Substitutions in a minibinder directed at a Novosphingobium calcium-binding protein

The binder covered a surface of strands and adjoining loops on a calcium-binding protein from an unclassified Novosphingobium, where leucines and aromatic rings lay among threonines and charged side chains. All structures and binding effects described here were computational predictions, not measurements.

Target sequence, possibly one domain of the protein: MDGGAGHDTYFVDVTGDQVIETAENGSDTVKASISYTLGAAVENLTLTGSAYLSGTGNDLVNTLIGNDGDNLLTGLGGSDPLNGGAGSDTLLGGLGKDVLTGGTGRDFFVFNTAAAIANVDTITDFNGSENDKIQLGKSVYSGFTHTGALIADEFYAAAGATSAHDATDRVIYNTATGILYYDADGQGGVAAVQIALMGAVNHPTLIYSDILIIV

Starting binder, a helical protein of 91 residues: DAAEYVNELRKRGKYTPSDVLELARRFVEDNKEDPERGIEQFLAVIQSRYEQYPEYFNFDPEEAKKVKEEAKKIPLFKKVLEFLEEVEENQ

Backbone model:
């Protein structure tokens, strides 16, 4: 289907249908009741219904909105707004500075791309009371020697914290700025690198068990 | 597709070693142009599920052994193997 320039909305409910756009100035949306990957030049995806669905963007700035059920949202390249909505969602921002909103439910924010300023995401609504989790891929965050929940000695949170305060710190949280850092060696000799901004204005409380090291 | 299989597994409330391997294969098939993306999506999904419901991953040791030997033969599945090993270590 091709809606041309403008703000078109396409409805997809059959596997194999692909929305193809050639106009770059529009803001086009696919509303899908099935798992869907955005084609080139399409910017927005909204999943519908309540089933588990997977929504994948492209290399543009993509807005991906989940449905009422559990979803996998994958931004890929670009600076992508992802919104899980209701349900327990898994959000992969990918490359670029993404804006990740889990919504209600137990949400997982997955960081498996290089820790670089160009990839620092904002998590708008992290909620430990709903058991939201930050997941760090061990292959990228290679200073960890285990999987599972962060160990208390690996976590340092304080107002103004920007680096490890001892040899065991690996994740540092500046409670005044909301910036989450990774320090591979934990001794302050190598600068910590930014992972994420926790809340743009109001920064959540984080505890070490909010952070998981994954494969 | 992978999402249909996720829905089926959620209804069953149990993940066998064979289920884990099959789900990984389906994510790879859903991403033929970039199989590594499929692996990354699979890992995000399965590890989030394991965190939520670790009790669904009570592996039969003989099946786990067979499935791990299959995964070892597939270089793309190195991390799938690592996940299977993690589950067993935590049992």
């Amino acid at each position: 289907m091709d809606g041309g320039a403008g703000h078109d909305t396409y409805f997809v409910d059959v596997t194999g249908d692909q929305v193809i756009e050639t106009a770059e100035n529009g803001s086009d949306t696919v509303k899908a009741s099935i798992s869907y990957t955005l084609g080139a030049a399409v910017e927005n995806l909204t999943l519908t219904g309540s089933a588990y669905l997977s929504g994948t963007g492209n290399d543009l700035v993509n807005t991906l909105i989940g449905n009422d059920g559990d979803n996998l949202l994958t931004g890929l390249g670009g600076s992508d707004p992802l919104n899980g909505g209701a349900g327990s969602d898994t959000l992969l921002g990918g490359l670029g500075k993404d804006v990740l909103t889990g919504g209600t439910g137990r949400d997982f924010f997955v960081f498996n791309t290089a820790a670089a300023i160009a990839n620092v995401d904002t998590i708008t609504d992290f909620n430990g009371s709903e058991n939201d989790k930050i997941q760090l891929g061990k292959s990228v965050y290679s200073g960890f020697t285990h999987t599972g929940a962060l160990i208390a000695d690996e976590f340092y949170a304080a107002a103004g914290a920007t680096s490890a305060h001892d040899a065991t710190d690996r994740v540092i949280y500046n409670t005044a700025t909301g910036i989450l850092y990774y320090d591979a060696d934990g001794q302050g000799g190598v600068a910590a690198v930014q992972i994420a901004l926790m809340g743009a204005v109001n920064h959540p409380t984080l505890i070490y068990s909010d952070i998981l090291i994954i494969v | 597709d992978a999402a249909e299989y996720v829905n089926e597994l959620r209804k069953r409330g149990k993940y066998t070693p064979s289920d884990v391997l099959e789900l990984a294969r389906r994510f790879v098939e859903d991403n033929k142009e970039d199989p590594e993306r499929g692996i990354e999506q699979f890992l995000a999904v399965i590890q989030s599920r394991y965190e939520q419901y670790p009790e669904y991953f009570n592996f039969d040791p003989e099946e786990a052994k067979k499935v791990k030997e299959e995964a070892k033969k597939i270089p793309l599945f190195k991390k799938v193997l690592e996940f299977l090993e993690e589950v067993e270590e935590n049992q």

Each step altered the current lead, initially the starting binder, and was compared with it.

The first step combined Ala3→Leu, Ala44→Ile and Lys79→Tyr in the binder. Ala3 had rested against target Tyr52 and Ala44 against target Leu92, while Lys79 had hydrogen-bonded to target Ser139 and touched Val215. The set was predicted to destabilize the complex severely and was dropped. No reliable binding arrangement emerged, so the added bulk was only a possible cause.

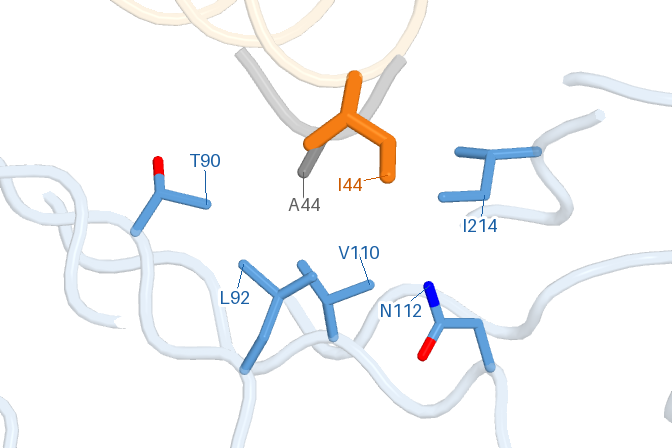
Ala44→Ile near target Leu92 and Val110, with the old side chain gray, the new one orange and target residues blue. Dashes in these pictures mark polar contacts in a single prediction; the discussion ignores those that don't recur across predictions.

Asn7→Trp replaced a helix 1 residue that lay against target Tyr52 and hydrogen-bonded to its backbone. Predicted binding was reduced. Tryptophan touched target Ala51 and Tyr52, but the backbone bond disappeared, as did that between binder Ser48 and target Thr90. The larger ring apparently could not compensate.

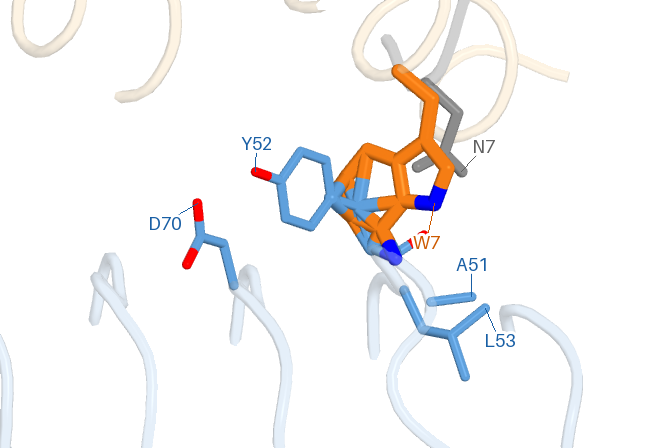
Asn7→Trp with target Ala51 and Tyr52.

Lys79→Asp reversed the charge of the helix 5 residue contacting target Ser139 and Val215. Predicted binding was essentially unchanged, and lysine stayed. Aspartate touched only Val215, while binder Leu43 also reached Val215 and binder Glu82 gained a salt bridge to target Lys138. The Ser139 bond seemed dispensable or replaceable.

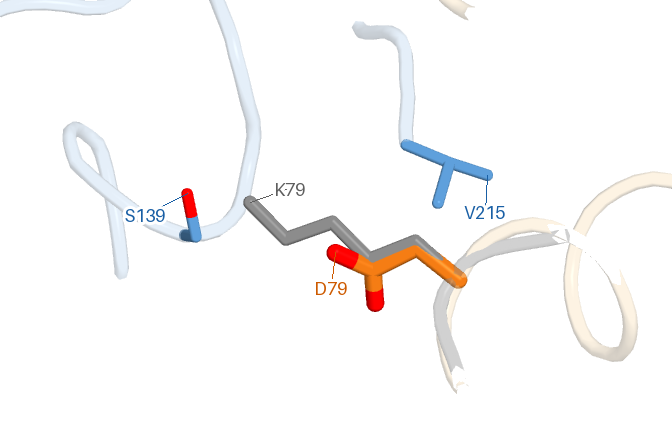
Lys79→Asp with target Ser139 and Val215.

In helix 3, Gln52→Leu altered a side chain lying against target Arg106 and Phe108. This was predicted to stabilize the complex, and the variant became the current lead. Leucine kept those contacts and added target Ser88. A nonpolar group probably suited the phenyl ring and the arginine's hydrocarbon stem better than an amide did.

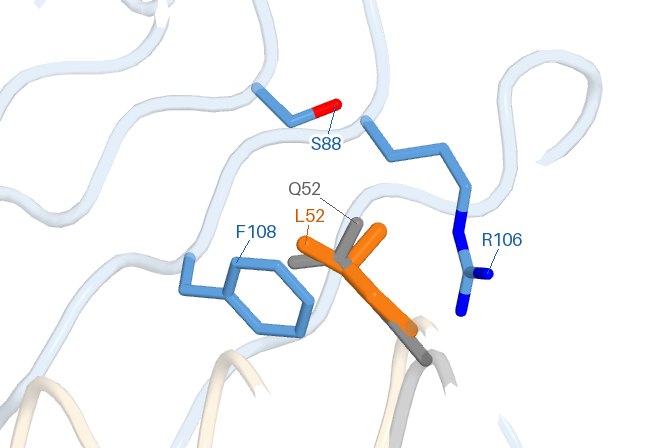
Gln52→Leu with target Ser88, Arg106 and Phe108.

Arg10→Lys exchanged the helix 1 residue that formed a salt bridge with target Asp70. The predicted effect was positive, and lysine was carried forward alongside Leu52. The bridge persisted, while binder Glu40 lost its hydrogen bond to target Asn112. These contacts did not explain the gain.

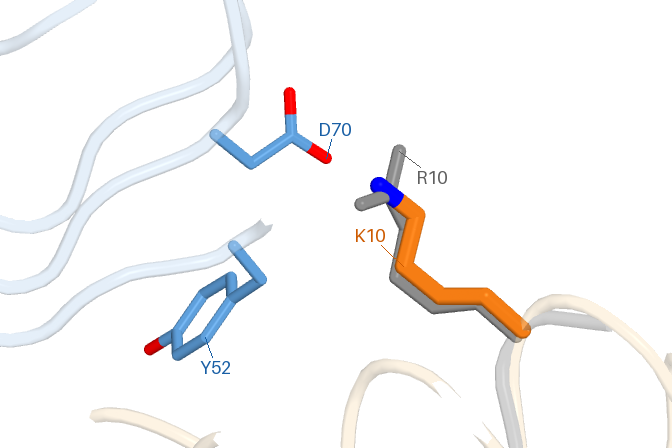
Arg10→Lys with target Tyr52 and Asp70.

At the binder's N-terminus, Asp1→Asn neutralized a side chain that only grazed target Ser35. The predicted effect was negligible, and the current lead stood. Asparagine made no lasting contact, suggesting that this position contributed little.

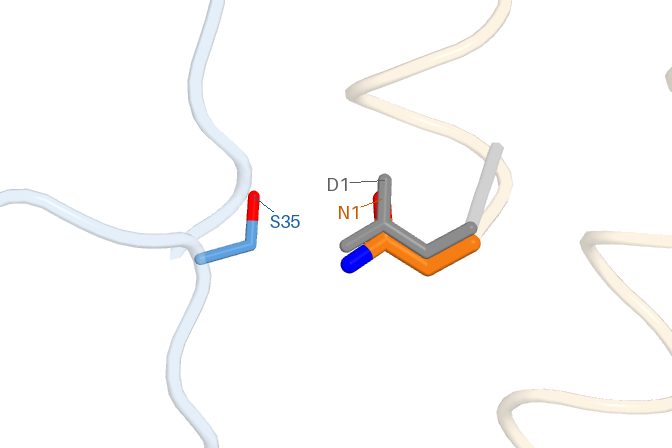
Asp1→Asn with target Ser35.

Ser48→Met lengthened a helix 3 residue that hydrogen-bonded to target Thr90 and touched Phe108. It was expected to hurt binding badly and was rejected. Methionine retained only the Phe108 contact, while binder Gln47 no longer lay against target Val215, nor binder Leu52 against Ser88. The site probably favored a small polar group, with extra bulk disturbing neighboring contacts.

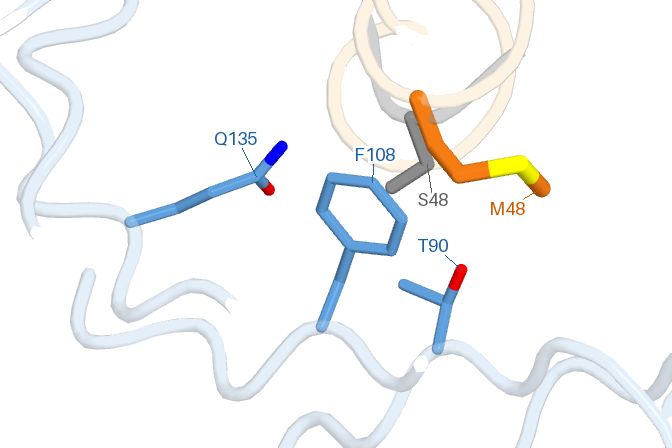
Ser48→Met with target Thr90, Phe108 and Gln135.

Gln47→Leu changed the adjacent residue, which lay along target Ile214 and Val215 and hydrogen-bonded to the backbone of the latter. Predicted binding was sharply reduced, so glutamine remained. Leucine touched only Ile214, and binder Glu86 lost its bond to target Thr147. Despite the greasy surroundings, an amide able to bond to the target's C-terminal residue appeared important.

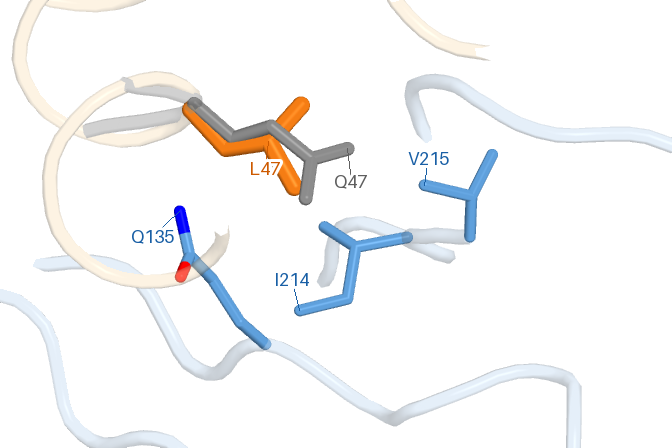
Gln47→Leu with target Ile214 and Val215.

The next step joined Ser48→Ile, Arg49→Asn and Glu51→Leu in helix 3. Ser48 had contacted target Thr90 and Phe108, Arg49 had paired with target Asp70, and Glu51 had touched target Phe108, Lys133 and Leu212. The predicted effect was strongly negative, and none was kept. Isoleucine met Thr90, Phe108 and Gln135 without hydrogen bonding, asparagine had no steady partner, and leucine retained only Leu212. Losing both the hydrogen bond and the salt bridge plausibly contributed, though the substitutions could not be judged separately.

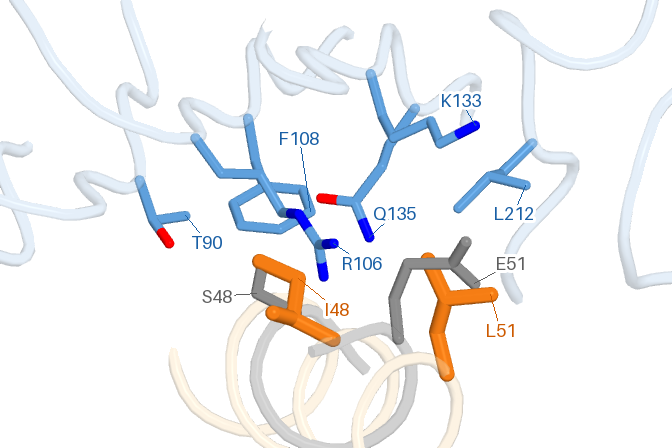
Ser48→Ile and Glu51→Leu with target Thr90, Phe108, Lys133 and Leu212.

Asp1→Ile, Glu40→Arg and Gln41→Gly were then applied together. Asp1 and Glu40 had merely brushed target Ser35 and Asn112, respectively, whereas Gln41, in helix 3, had hydrogen-bonded to target Thr56 and Thr74 and touched Leu72. The combination was predicted to destabilize the complex greatly and was discarded. Isoleucine found no stable contact, and arginine gained bonds to target Asn112 and Thr113. Glycine lost the glutamine's contacts, and binder Gln47 released target Val215. These losses may have outweighed the new bonds.

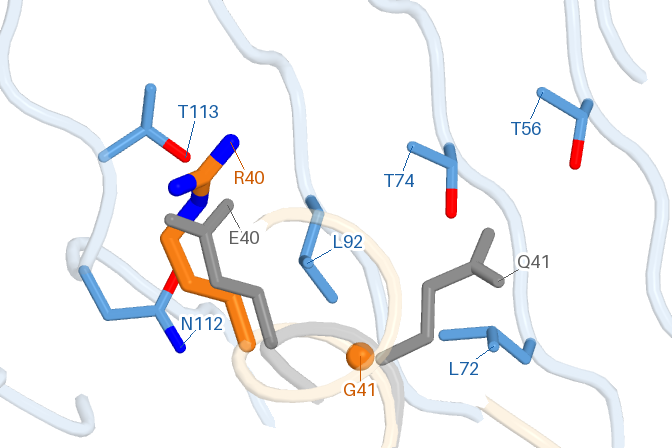
Gln41→Gly and Glu40→Arg with target Thr56, Thr74, Asn112 and Thr113.

Another helix 3 set comprised Arg37→Ile, Gln41→Glu and Ser48→Gly. Arg37 had leaned on target Leu76, Gln41 had bridged target Thr56 and Thr74, and Ser48 had bonded to target Thr90. Together they were expected to hurt, leaving the current lead in place. Isoleucine still touched Leu76, glutamate bonded to Thr74 but not Thr56, and glycine lost the Thr90 bond. A thinner hydrogen-bond network was a plausible cause, although no substitution was isolated.

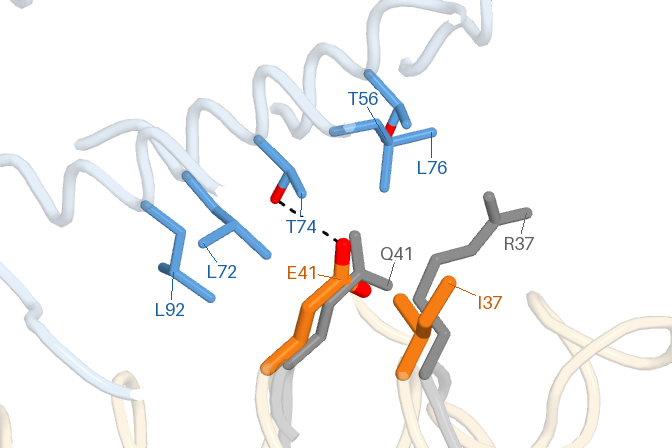
Gln41→Glu and Arg37→Ile with target Thr56, Thr74 and Leu76.

Phe27→Leu shortened the helix 2 side chain resting on target Leu72. Predicted binding was reduced, and phenylalanine was retained. Leucine made no persistent target contact, and binder Gln47 again let go of target Val215. The ring probably supplied reach and may have helped position the helices.

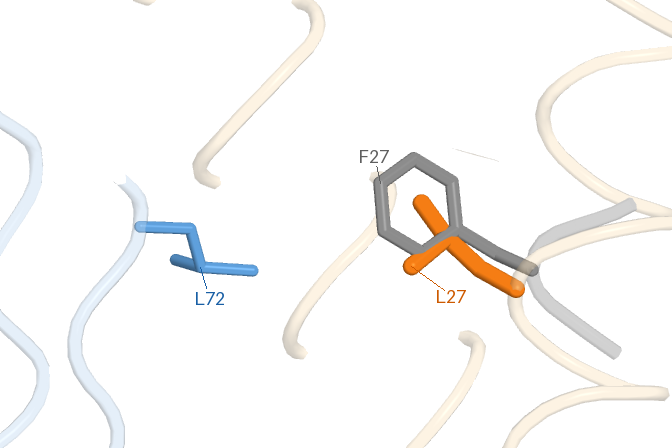
Phe27→Leu with target Leu72.

Ala3→Leu was next tested alone, at the helix 1 position touching target Tyr52. The predicted effect was negative, and it was not adopted. Leucine spread across target Tyr52, Leu53 and Ser54, but binder Asn7 lost Tyr52 and binder Phe27 lost target Leu72. The bulkier side chain probably displaced its neighbors.

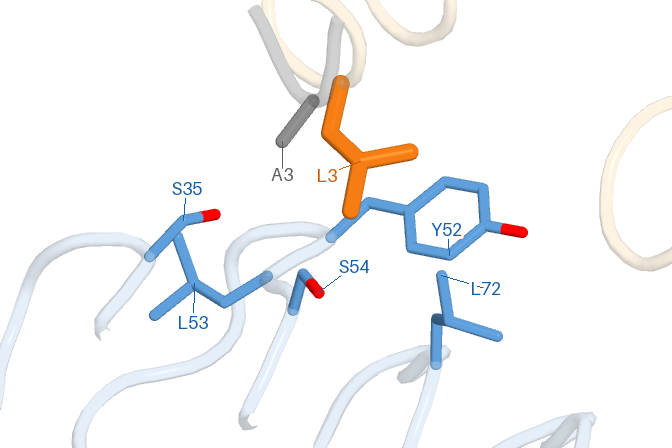
Ala3→Leu with target Tyr52, Leu53 and Ser54.

Ser48→Glu, Arg49→Tyr and Glu82→Thr altered the binder residues that bonded to target Thr90, paired with Asp70 and, from helix 5, touched Val215, respectively. This variant was predicted to destabilize the complex and was set aside. Glutamate preserved the Thr90 bond and threonine the Val215 contact, but tyrosine only skimmed target Tyr52 and Asp70. Binder Gln41 also lost its bond to target Thr56. Either the missing salt bridge or crowding at position 48 could have contributed.

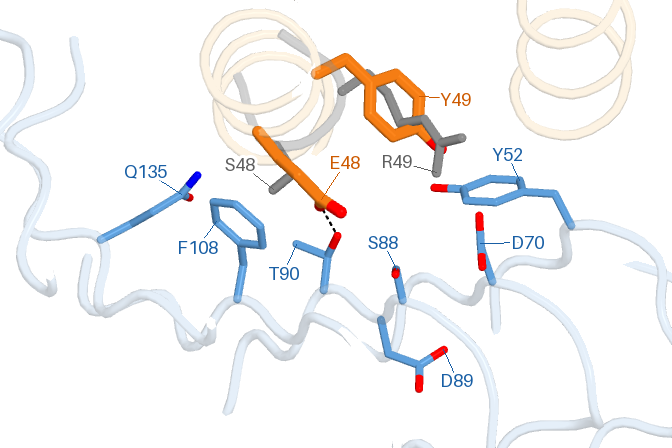
Ser48→Glu and Arg49→Tyr with target Asp70, Thr90 and Phe108.

Gln41→Gly, on its own, removed the side chain engaging target Thr56, Thr74 and Leu72. It was expected to hurt, and the current lead was kept. Glycine scarcely reached Leu72, the threonine bonds vanished, and binder Phe27 also lost Leu72. Glutamine thus appeared to anchor this patch, although glycine's weak helix-forming tendency may also have mattered.

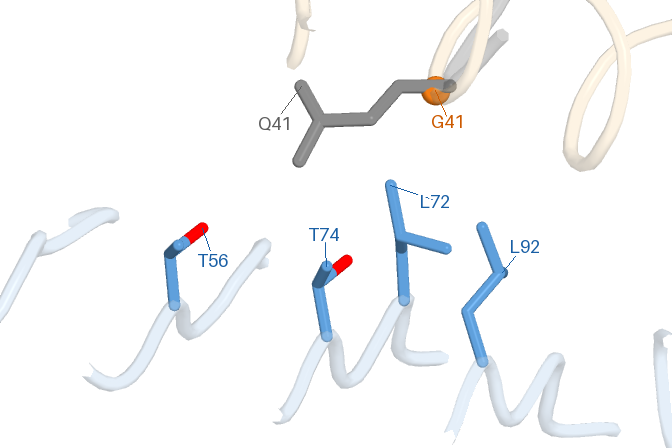
Gln41→Gly with target Thr56, Leu72 and Thr74.

Ala3→Ser, Arg12→Lys and Lys79→Gln were introduced together. Ala3 had touched target Tyr52, Arg12 in helix 1 had no regular target partner, and Lys79 had contacted target Ser139 and Val215. Predicted binding was improved, and all three were kept. Serine stayed against Tyr52 and added hydrogen bonds to target Ser35 and the Ser54 backbone. Lys12 made no steady contact, and Gln79 kept only Val215. A hydroxyl adding bonds with little bulk was a plausible explanation, but its contribution was not isolated.

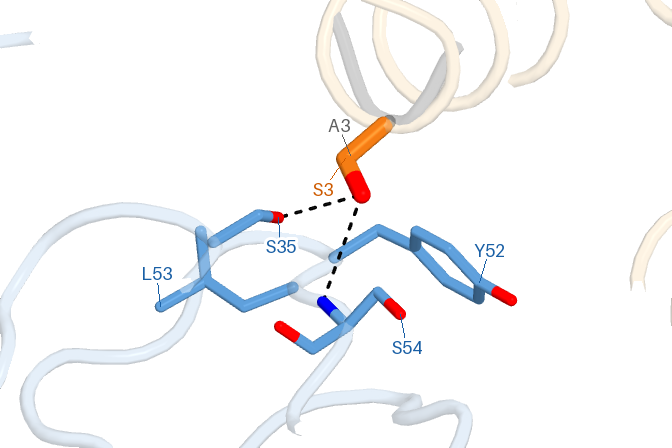
Ala3→Ser with target Ser35, Tyr52 and Ser54.

This variant was the best overall, carrying Ala3→Ser, Arg10→Lys, Arg12→Lys, Gln52→Leu and Lys79→Gln. Its interface was modelled with confidence, and its predicted binding was much improved over the start.

Final binder: DASEYVNELKKKGKYTPSDVLELARRFVEDNKEDPERGIEQFLAVIQSRYELYPEYFNFDPEEAKKVKEEAKKIPLFKQVLEFLEEVEENQ

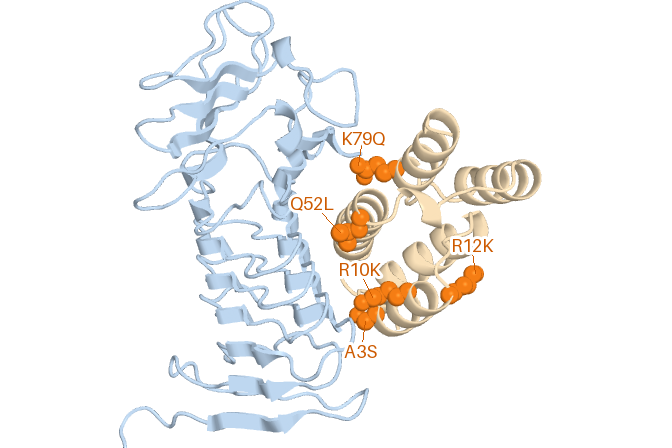
The final complex, with the target pale blue, the binder pale orange and side chains differing from the start as orange spheres.

The predictions favored a binder whose helix 3 presented well-fitted polar groups: Gln41 to target Thr56 and Thr74, Gln47 to the target's Val215 backbone, and a small Ser48 to target Thr90 and Gln135. Nonpolar contacts complemented these, with binder Leu52 beside target Phe108 and binder Phe27 reaching target Leu72. Near target Tyr52, they favored a small residue at binder position 3 and the backbone bond from Asn7. Binder Lys10 and Arg49 supplied positive charge for target Asp70, while positions 1 and 79 tolerated some change. The predictions argued against bulk at positions 3, 7 and 48, shortening at 27 or 41, and trading the hydrogen bonds at 47 or 48 for hydrophobic side chains.